Designing a nanobody against an N-acetyltransferase domain-containing protein

A tryptophan on a helix is the landmark of this site. A tyrosine and two aspartates follow it, and a short strand and a glycine-rich loop lie nearby. The target is an N-acetyltransferase domain-containing protein, possibly just one domain of it, and the binder is a nanobody.

Target sequence: MTDLRFAKEPDASRYTLHRGDDLVSVLDYRDDGRTVAMTRAYTVPTFRGHGYAGELVERAVEELEARGDRKVIPVCWYVADWFDANPSRRGILNPRP

Starting nanobody: QVQLVESGGGLVRTGGSLRLSCAASGSISSGSITKWYRQAPGLQREWIATITSSGIPDYASSVEGRFTGSRENEETVYLYLNNLEPEDTAVYYCEVVDLGDEERYWGQGTQVTVSS

Here is the predicted structure of the unmutated complex.
Amino acid sequence: MTDLRFAKEPDASRYTLHRGDDLVSVLDYRDDGRTVAMTRAYTVPTFRGHGYAGELVERAVEELEARGDRKVIPVCWYVADWFDANPSRRGILNPRP
Amino acid sequence: QVQLVESGGGLVRTGGSLRLSCAASGSISSGSITKWYRQAPGLQREWIATITSSGIPDYASSVEGRFTGSRENEETVYLYLNNLEPEDTAVYYCEVVDLGDEERYWGQGTQVTVSS
């Protein structure tokens, strides 16, 4: 198991994942006070292929589930497909009218 | 690197059935999903089904109740087409979203033709 460090960086409106001193993956968002729109998932090219984007999305979703005061809009294709792959987690998604 | 091959298409009469398959030529990460689409002549490609890594399906309303998806393993998925109608005539495509590799793969398509 790699020693991954997850962080929420509200001032930069993103979640991050580090491996040691290296930033490996970033999840950008916009938070309007009720919803978190996950707008961009990006894994640094040399770190791709290791599942870091999926780990980051999962930890971000866990953080929001634990807070319980936000719904998610999966703007980024990666995040949308992550929810398609994890249908049990769809309860945090912003419901459609 | 990874190539998908759809197969099982063909000519069938209204009311008939077909089984399509989507097979990957290489390893697909666990947790990946397979999506099915179709494209009729002159129309945009339409999403019709998603099958999760554990085999849980989700369907577009246009095909729900008639089509059934199932997963054999990470590399192979089936789509059973039942009670086919002429409107189901299309090229059927699969897409594999490998969330571990952050890659998406497409097949070449398989033709389904439903005659009256």

All structures and changes in binding below came from computation, not experiment. Residues are numbered sequentially along each chain, without an antibody scheme. Each step mutated the parent sequence, meaning the best design up to then, and was compared with it.

Step 1. With isoleucine in place of the binder's Gly31 (CDR1) and tryptophan in place of Arg104 (CDR3), the modelled interface deteriorated sharply. Gly31 had only grazed target Ala85, while Arg104 had rested against target Trp77. No reliable pose emerged, so the effects of added bulk and lost charge could not be separated.

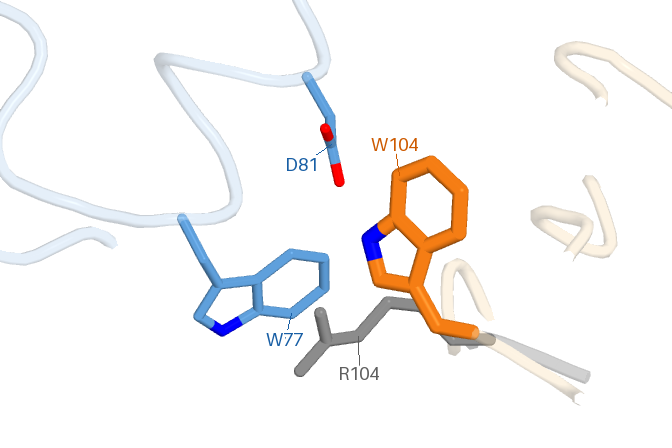
Tryptophan in place of Arg104, overlaid on the parent pose near Trp77 and Asp81, with the old side chain gray, the new one orange and target residues blue. Only one of the repeated predictions is pictured each time, with dashes for its possible hydrogen bonds; only those that persist from model to model count as bonds in the text.

Step 2. Leucine replaced Val97 and phenylalanine replaced Glu102, both in CDR3, and the modelled interface deteriorated greatly. Val97 had sat against target Asp81. Glu102 had hydrogen-bonded to target Thr43 while touching Ala53 and Tyr78. Phenylalanine's side chain cannot make that bond, one possible reason the placement became uncertain.

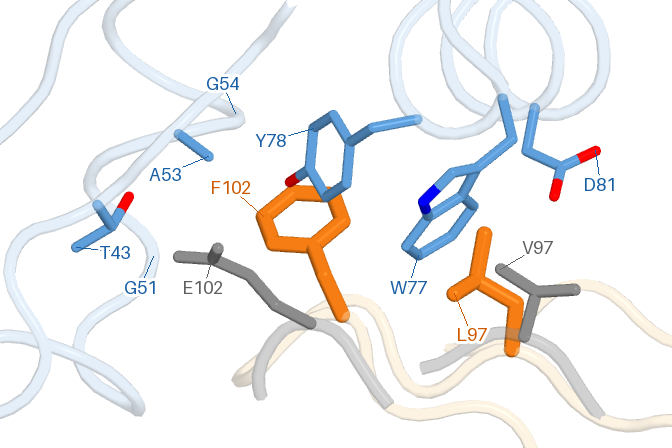
Leucine at 97 and phenylalanine at 102, overlaid on the parent pose near Thr43, Tyr78 and Asp81.

Step 3. Asparagine in place of Glu102, with lysine in place of Arg104, made the modelled interface deteriorate. The shorter asparagine touched target Trp77 and Tyr78 but lost Thr43 and Ala53. Lys104 kept Trp77 and gained a salt bridge to target Asp81, and binder Thr52 met target Ala85, apparently without making up the loss.

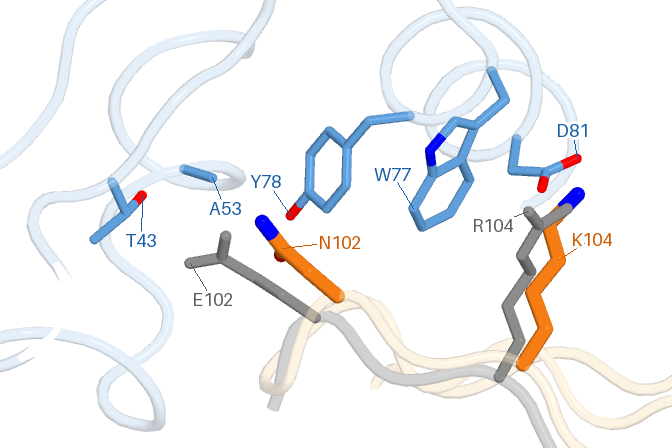
Asparagine at 102 and lysine at 104, with Thr43, Trp77, Tyr78 and Asp81.

Step 4. Arginine took the place of Asp58 (CDR2) and phenylalanine that of Leu99 (CDR3). The modelled interface deteriorated. Phe99 kept leucine's contacts with target Tyr78 and Asp81 and added Trp82 and Ala85. Arg58 paired with target Asp84 but brought positive charge close to target Arg90, a plausible cost.

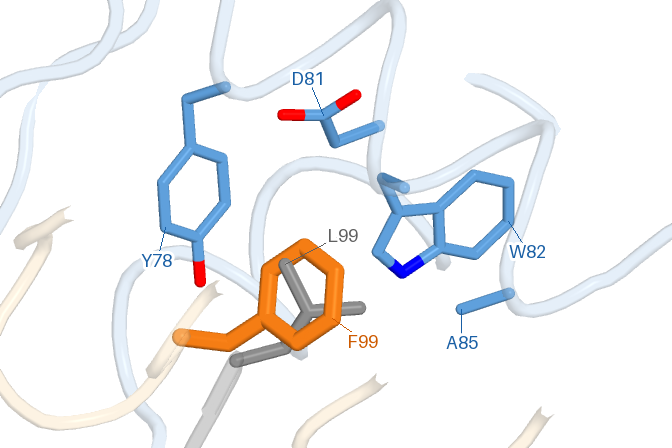
Phenylalanine in place of Leu99, with Tyr78, Asp81, Trp82 and Ala85.

Step 5. On substituting lysine for Thr52 (CDR2) and tyrosine for Leu99, the modelled interface deteriorated severely. Thr52 had only skimmed target Asp84, Ala85 and Pro87, whereas Leu99 had nestled against the helix. A long charged chain or a buried hydroxyl might have been unwelcome, but no trustworthy pose was available to tell.

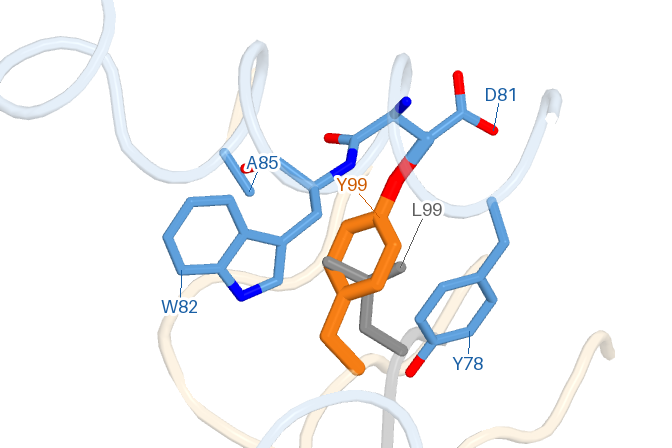
Tyrosine in place of Leu99, with Tyr78, Asp81, Trp82 and Ala85.

Step 6. With tyrosine in place of Asp101 in CDR3, the modelled interface improved. Aspartate had hardly reached target Gly49, but the ring lay against both Arg48 and Gly49. A flat aromatic face probably suited the long arginine side chain and exposed glycine backbone. This variant became the parent sequence.

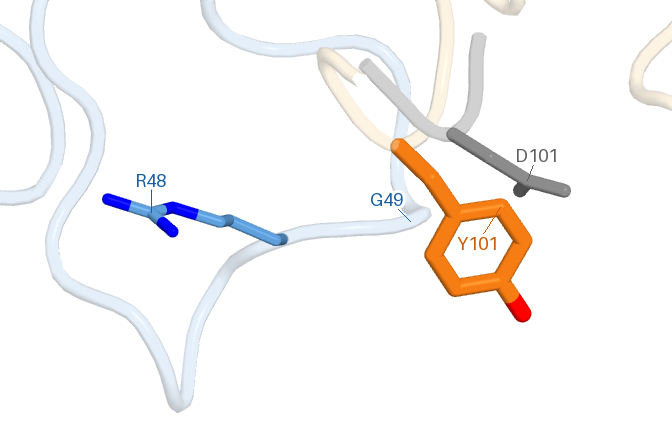
Tyrosine in place of Asp101, with Arg48 and Gly49.

Step 7. Isoleucine replaced Val97 while Tyr101 reverted to aspartate, and the modelled interface deteriorated markedly. Ile97 touched target Asp81 as valine had, but Asp101 merely brushed Arg48 and Gly49. Losing the ring likely mattered, though isoleucine may have contributed too.

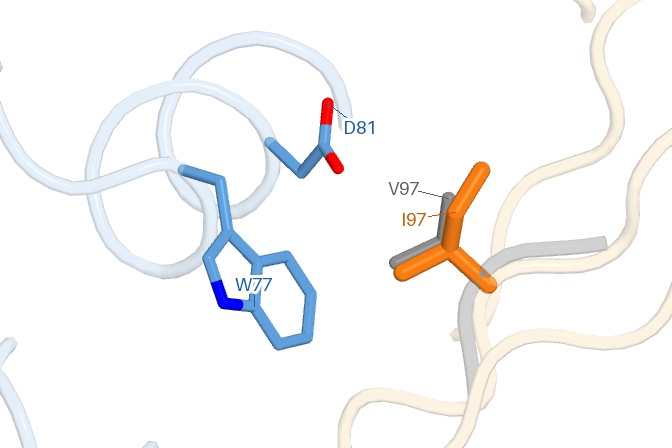
Isoleucine in place of Val97, with Trp77 and Asp81.

Step 8. Tyrosine in place of Val97 and lysine in place of Glu102 caused the modelled interface to deteriorate steeply. The binder could not be placed with confidence. Crowding beside target Asp81 or charge reversal beside Thr43 could each have been responsible.

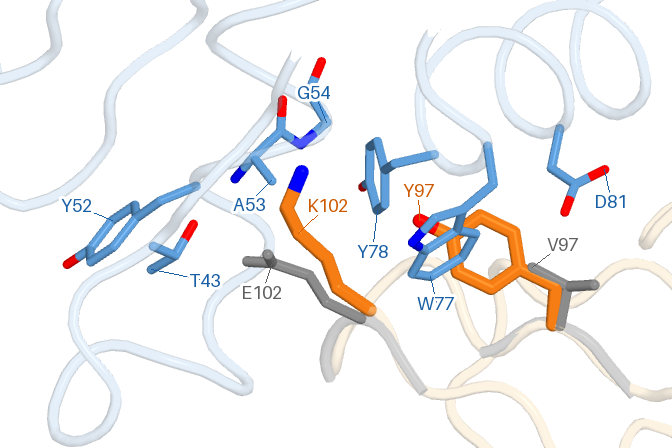
Tyrosine at 97 and lysine at 102, overlaid on the parent pose near Thr43, Tyr78 and Asp81.

Step 9. With asparagine in place of Lys35 and tryptophan in place of Arg104, the modelled interface deteriorated drastically. Lys35 had formed salt bridges with target Asp81 and Asp84, which a short, neutral amide cannot do. The pose was unresolved, however, and Trp104 had also featured in step 1, so the blame remained unclear.

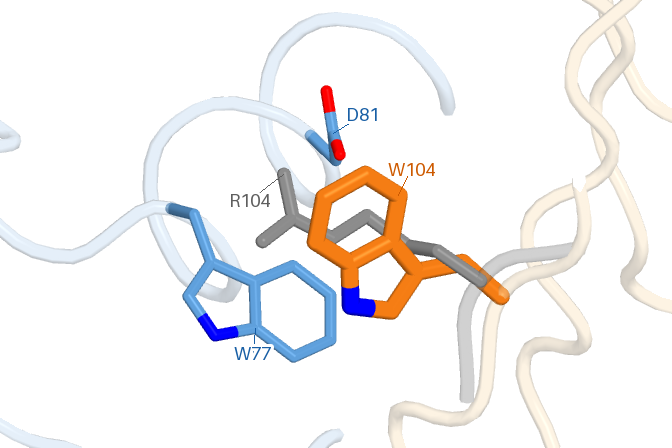
Tryptophan in place of Arg104, overlaid on the parent pose near Trp77 and Asp81.

Step 10. Aspartate replaced Glu102, and the modelled interface deteriorated heavily. Asp102 kept target Tyr78 but lost the Thr43 hydrogen bond and the Ala53 contact, despite a new salt bridge between binder Arg104 and target Asp81. With the charge unchanged and only a methylene removed, reach appeared to be the issue.

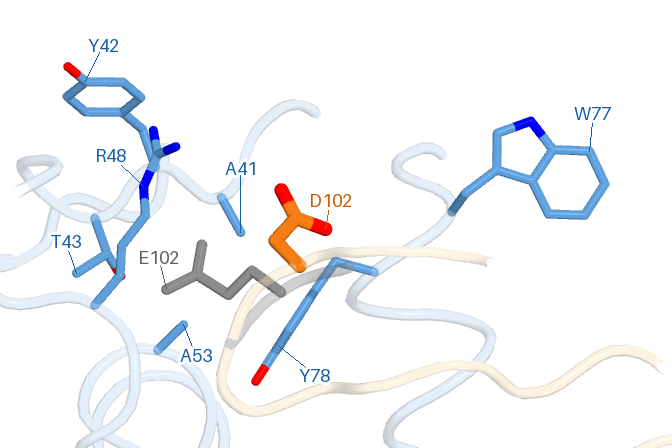
Aspartate in place of Glu102, with Thr43, Arg48, Ala53 and Tyr78.

Step 11. Phenylalanine in place of Leu99, now alone, left the modelled interface about level. The ring added target Trp82 and Ala85, and the backbone hydrogen bond to Tyr78 survived. Binder Glu102 gained a bond to the Thr43 backbone, while Ile33 lost Asp81. The parent sequence stayed, and suspicion for step 4 shifted toward Arg58.

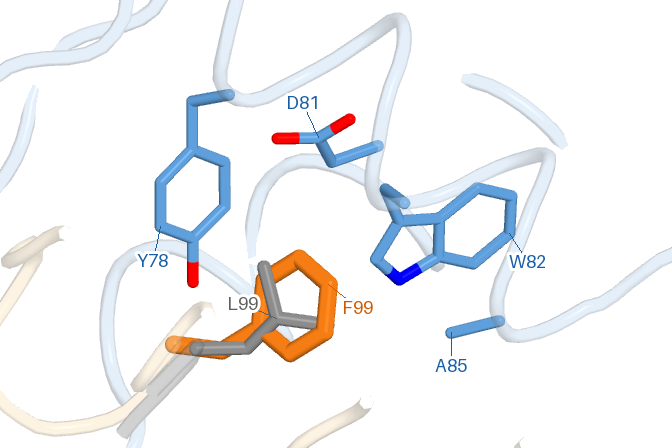
Phenylalanine in place of Leu99, with Tyr78, Asp81, Trp82 and Ala85.

Step 12. When phenylalanine replaced Leu99 and asparagine replaced Gly100, the modelled interface improved. The changes of step 11 recurred, and Asn100 kept glycine's backbone hydrogen bond to target Gly49 while adding close contact with it. Since Phe99 alone had been neutral, asparagine seemed to make the difference, at least beside that ring. Both mutations entered the parent sequence.

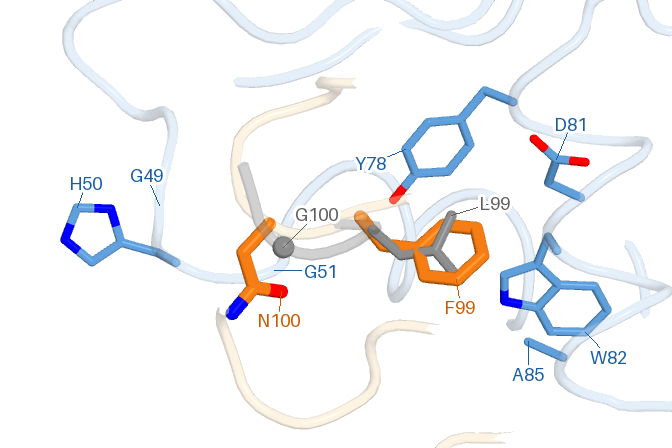
Phenylalanine at 99 and asparagine at 100, with Gly49, Tyr78, Asp81 and Trp82.

Step 13. With threonine in place of Val97, the modelled interface was essentially unchanged. Threonine, similar in shape, added a hydrogen bond to target Asp81, and binder Ile33 and Arg104 also engaged that residue. The cost of stripping water from polar groups may have cancelled the gains. Valine stayed.

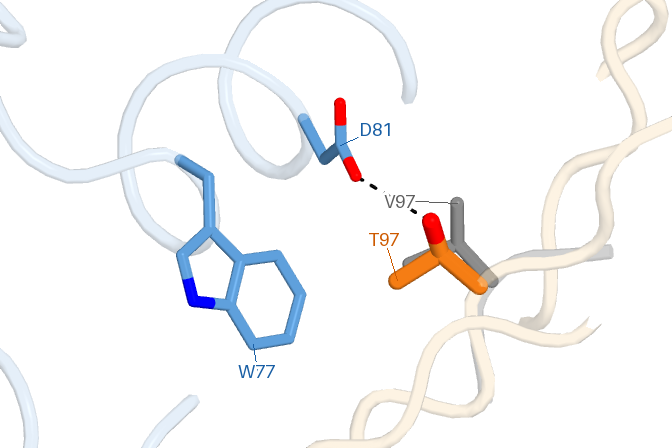
Threonine in place of Val97, with Trp77 and Asp81.

Step 14. Leucine replaced Ile33 in CDR1, and the modelled interface held steady. Leu33 extended the contact from target Ala85 to Asp81 and Asp84, and binder Thr52 reached Ala85. However, the parent's salt bridge between binder Asp58 and target Arg90 disappeared, perhaps an even trade. Isoleucine was retained.

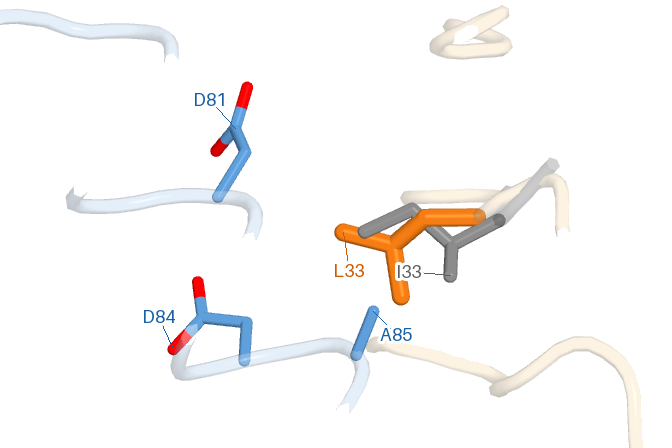
Leucine in place of Ile33, with Asp81, Asp84 and Ala85.

Step 15. Arginine in place of Phe99 made the modelled interface deteriorate sharply. No dependable pose remained. Although target Asp81 offered an opposite charge, the ring had also touched Tyr78, Trp82 and Ala85, a largely nonpolar patch that probably accommodates charge poorly.

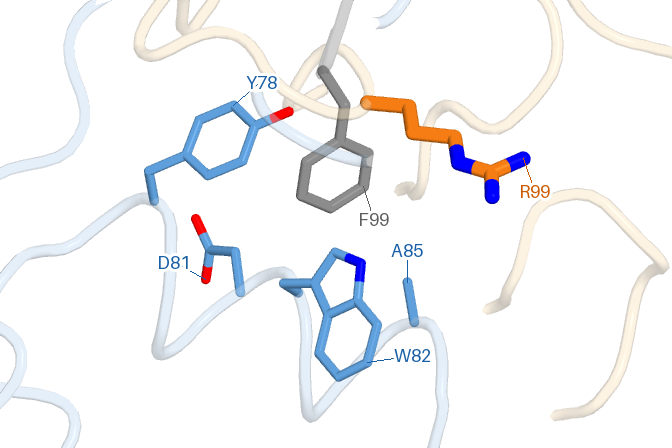
Arginine in place of Phe99, overlaid on the parent pose near Tyr78, Asp81, Trp82 and Ala85.

Step 16. With methionine in place of Ile33 and glutamine in place of Glu102, the modelled interface deteriorated. Met33 touched the same target residues as leucine had. Gln102 kept the hydrogen bonds to target Thr43 and added one to the Ala41 backbone, though it fitted less closely against Thr43. The contacts offered no clear explanation; the lost charge might have mattered.

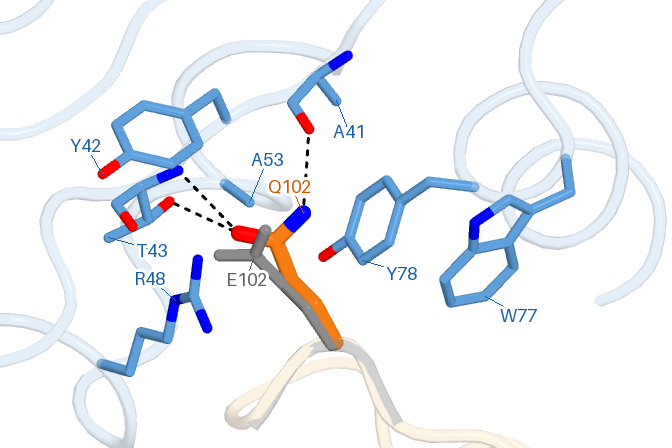
Glutamine in place of Glu102, with Ala41, Thr43, Arg48 and Tyr78.

Step 17. Glutamate replaced Asp58 and aspartate replaced Asn100, and the modelled interface improved. Glu58 kept the salt bridge to target Arg90, despite approaching the like-charged Asp84. Asp100 held Gly49 as asparagine had. Extra negative charge near target Arg48 may have helped, but neither mutation was tested alone. Both joined the parent sequence.

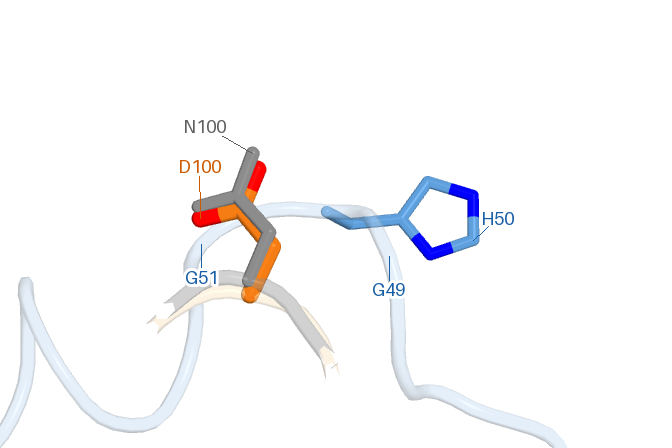
Aspartate in place of Asn100, with Gly49, His50 and Gly51.

Step 18. Glu58 reverted to aspartate and aspartate replaced Phe99, whereupon the modelled interface deteriorated greatly. The pose became indeterminate. Asp58 had been tolerated in earlier parents, so the likelier cause was Asp99, which exchanged a nonpolar ring for a negative charge near target Asp81.

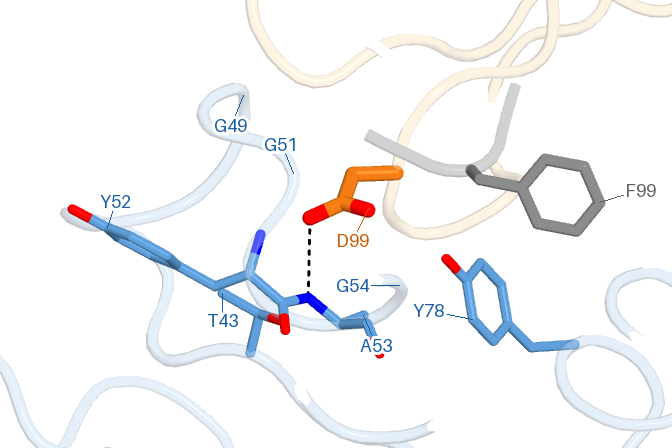
Aspartate in place of Phe99, with Thr43, Gly49, Ala53 and Tyr78.

The best design came from step 17, carrying Glu58, Phe99, Asp100 and Tyr101. Its modelled interface was confidently placed and greatly improved over the start, and it included a salt bridge from binder Glu102 to target Arg48.

Final nanobody: QVQLVESGGGLVRTGGSLRLSCAASGSISSGSITKWYRQAPGLQREWIATITSSGIPEYASSVEGRFTGSRENEETVYLYLNNLEPEDTAVYYCEVVDFDYEERYWGQGTQVTVSS

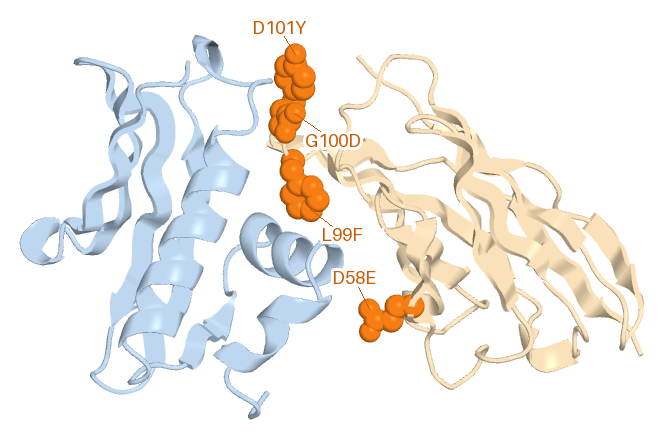
The final complex, with the target pale blue, the binder pale orange and side chains that differ from the start as orange spheres.

For this target, the predictions favor a CDR3 that spans the helix, loop and strand. Binder position 99 suits leucine or phenylalanine against target Tyr78 and Asp81, with the ring also reaching Trp82. Position 100 suits asparagine or aspartate against Gly49, and 101 a tyrosine across Arg48 and Gly49. Position 102 suits glutamate, long enough to reach Thr43 and charged to pair with Arg48.

Along the helix, the favored design kept binder Lys35 opposite target Asp81 and Asp84, Arg104 against Trp77, and an acid at 58 facing Arg90, though none was tested in isolation. Valine or threonine served at 97, and isoleucine or leucine at 33.

The predictions argue most directly against charge at 99 and a shorter side chain at 102. Larger residues at 97, tryptophan at 104 and arginine at 58 are also suspect, but appeared only alongside other mutations. Extra contacts alone often failed to improve the modelled interface.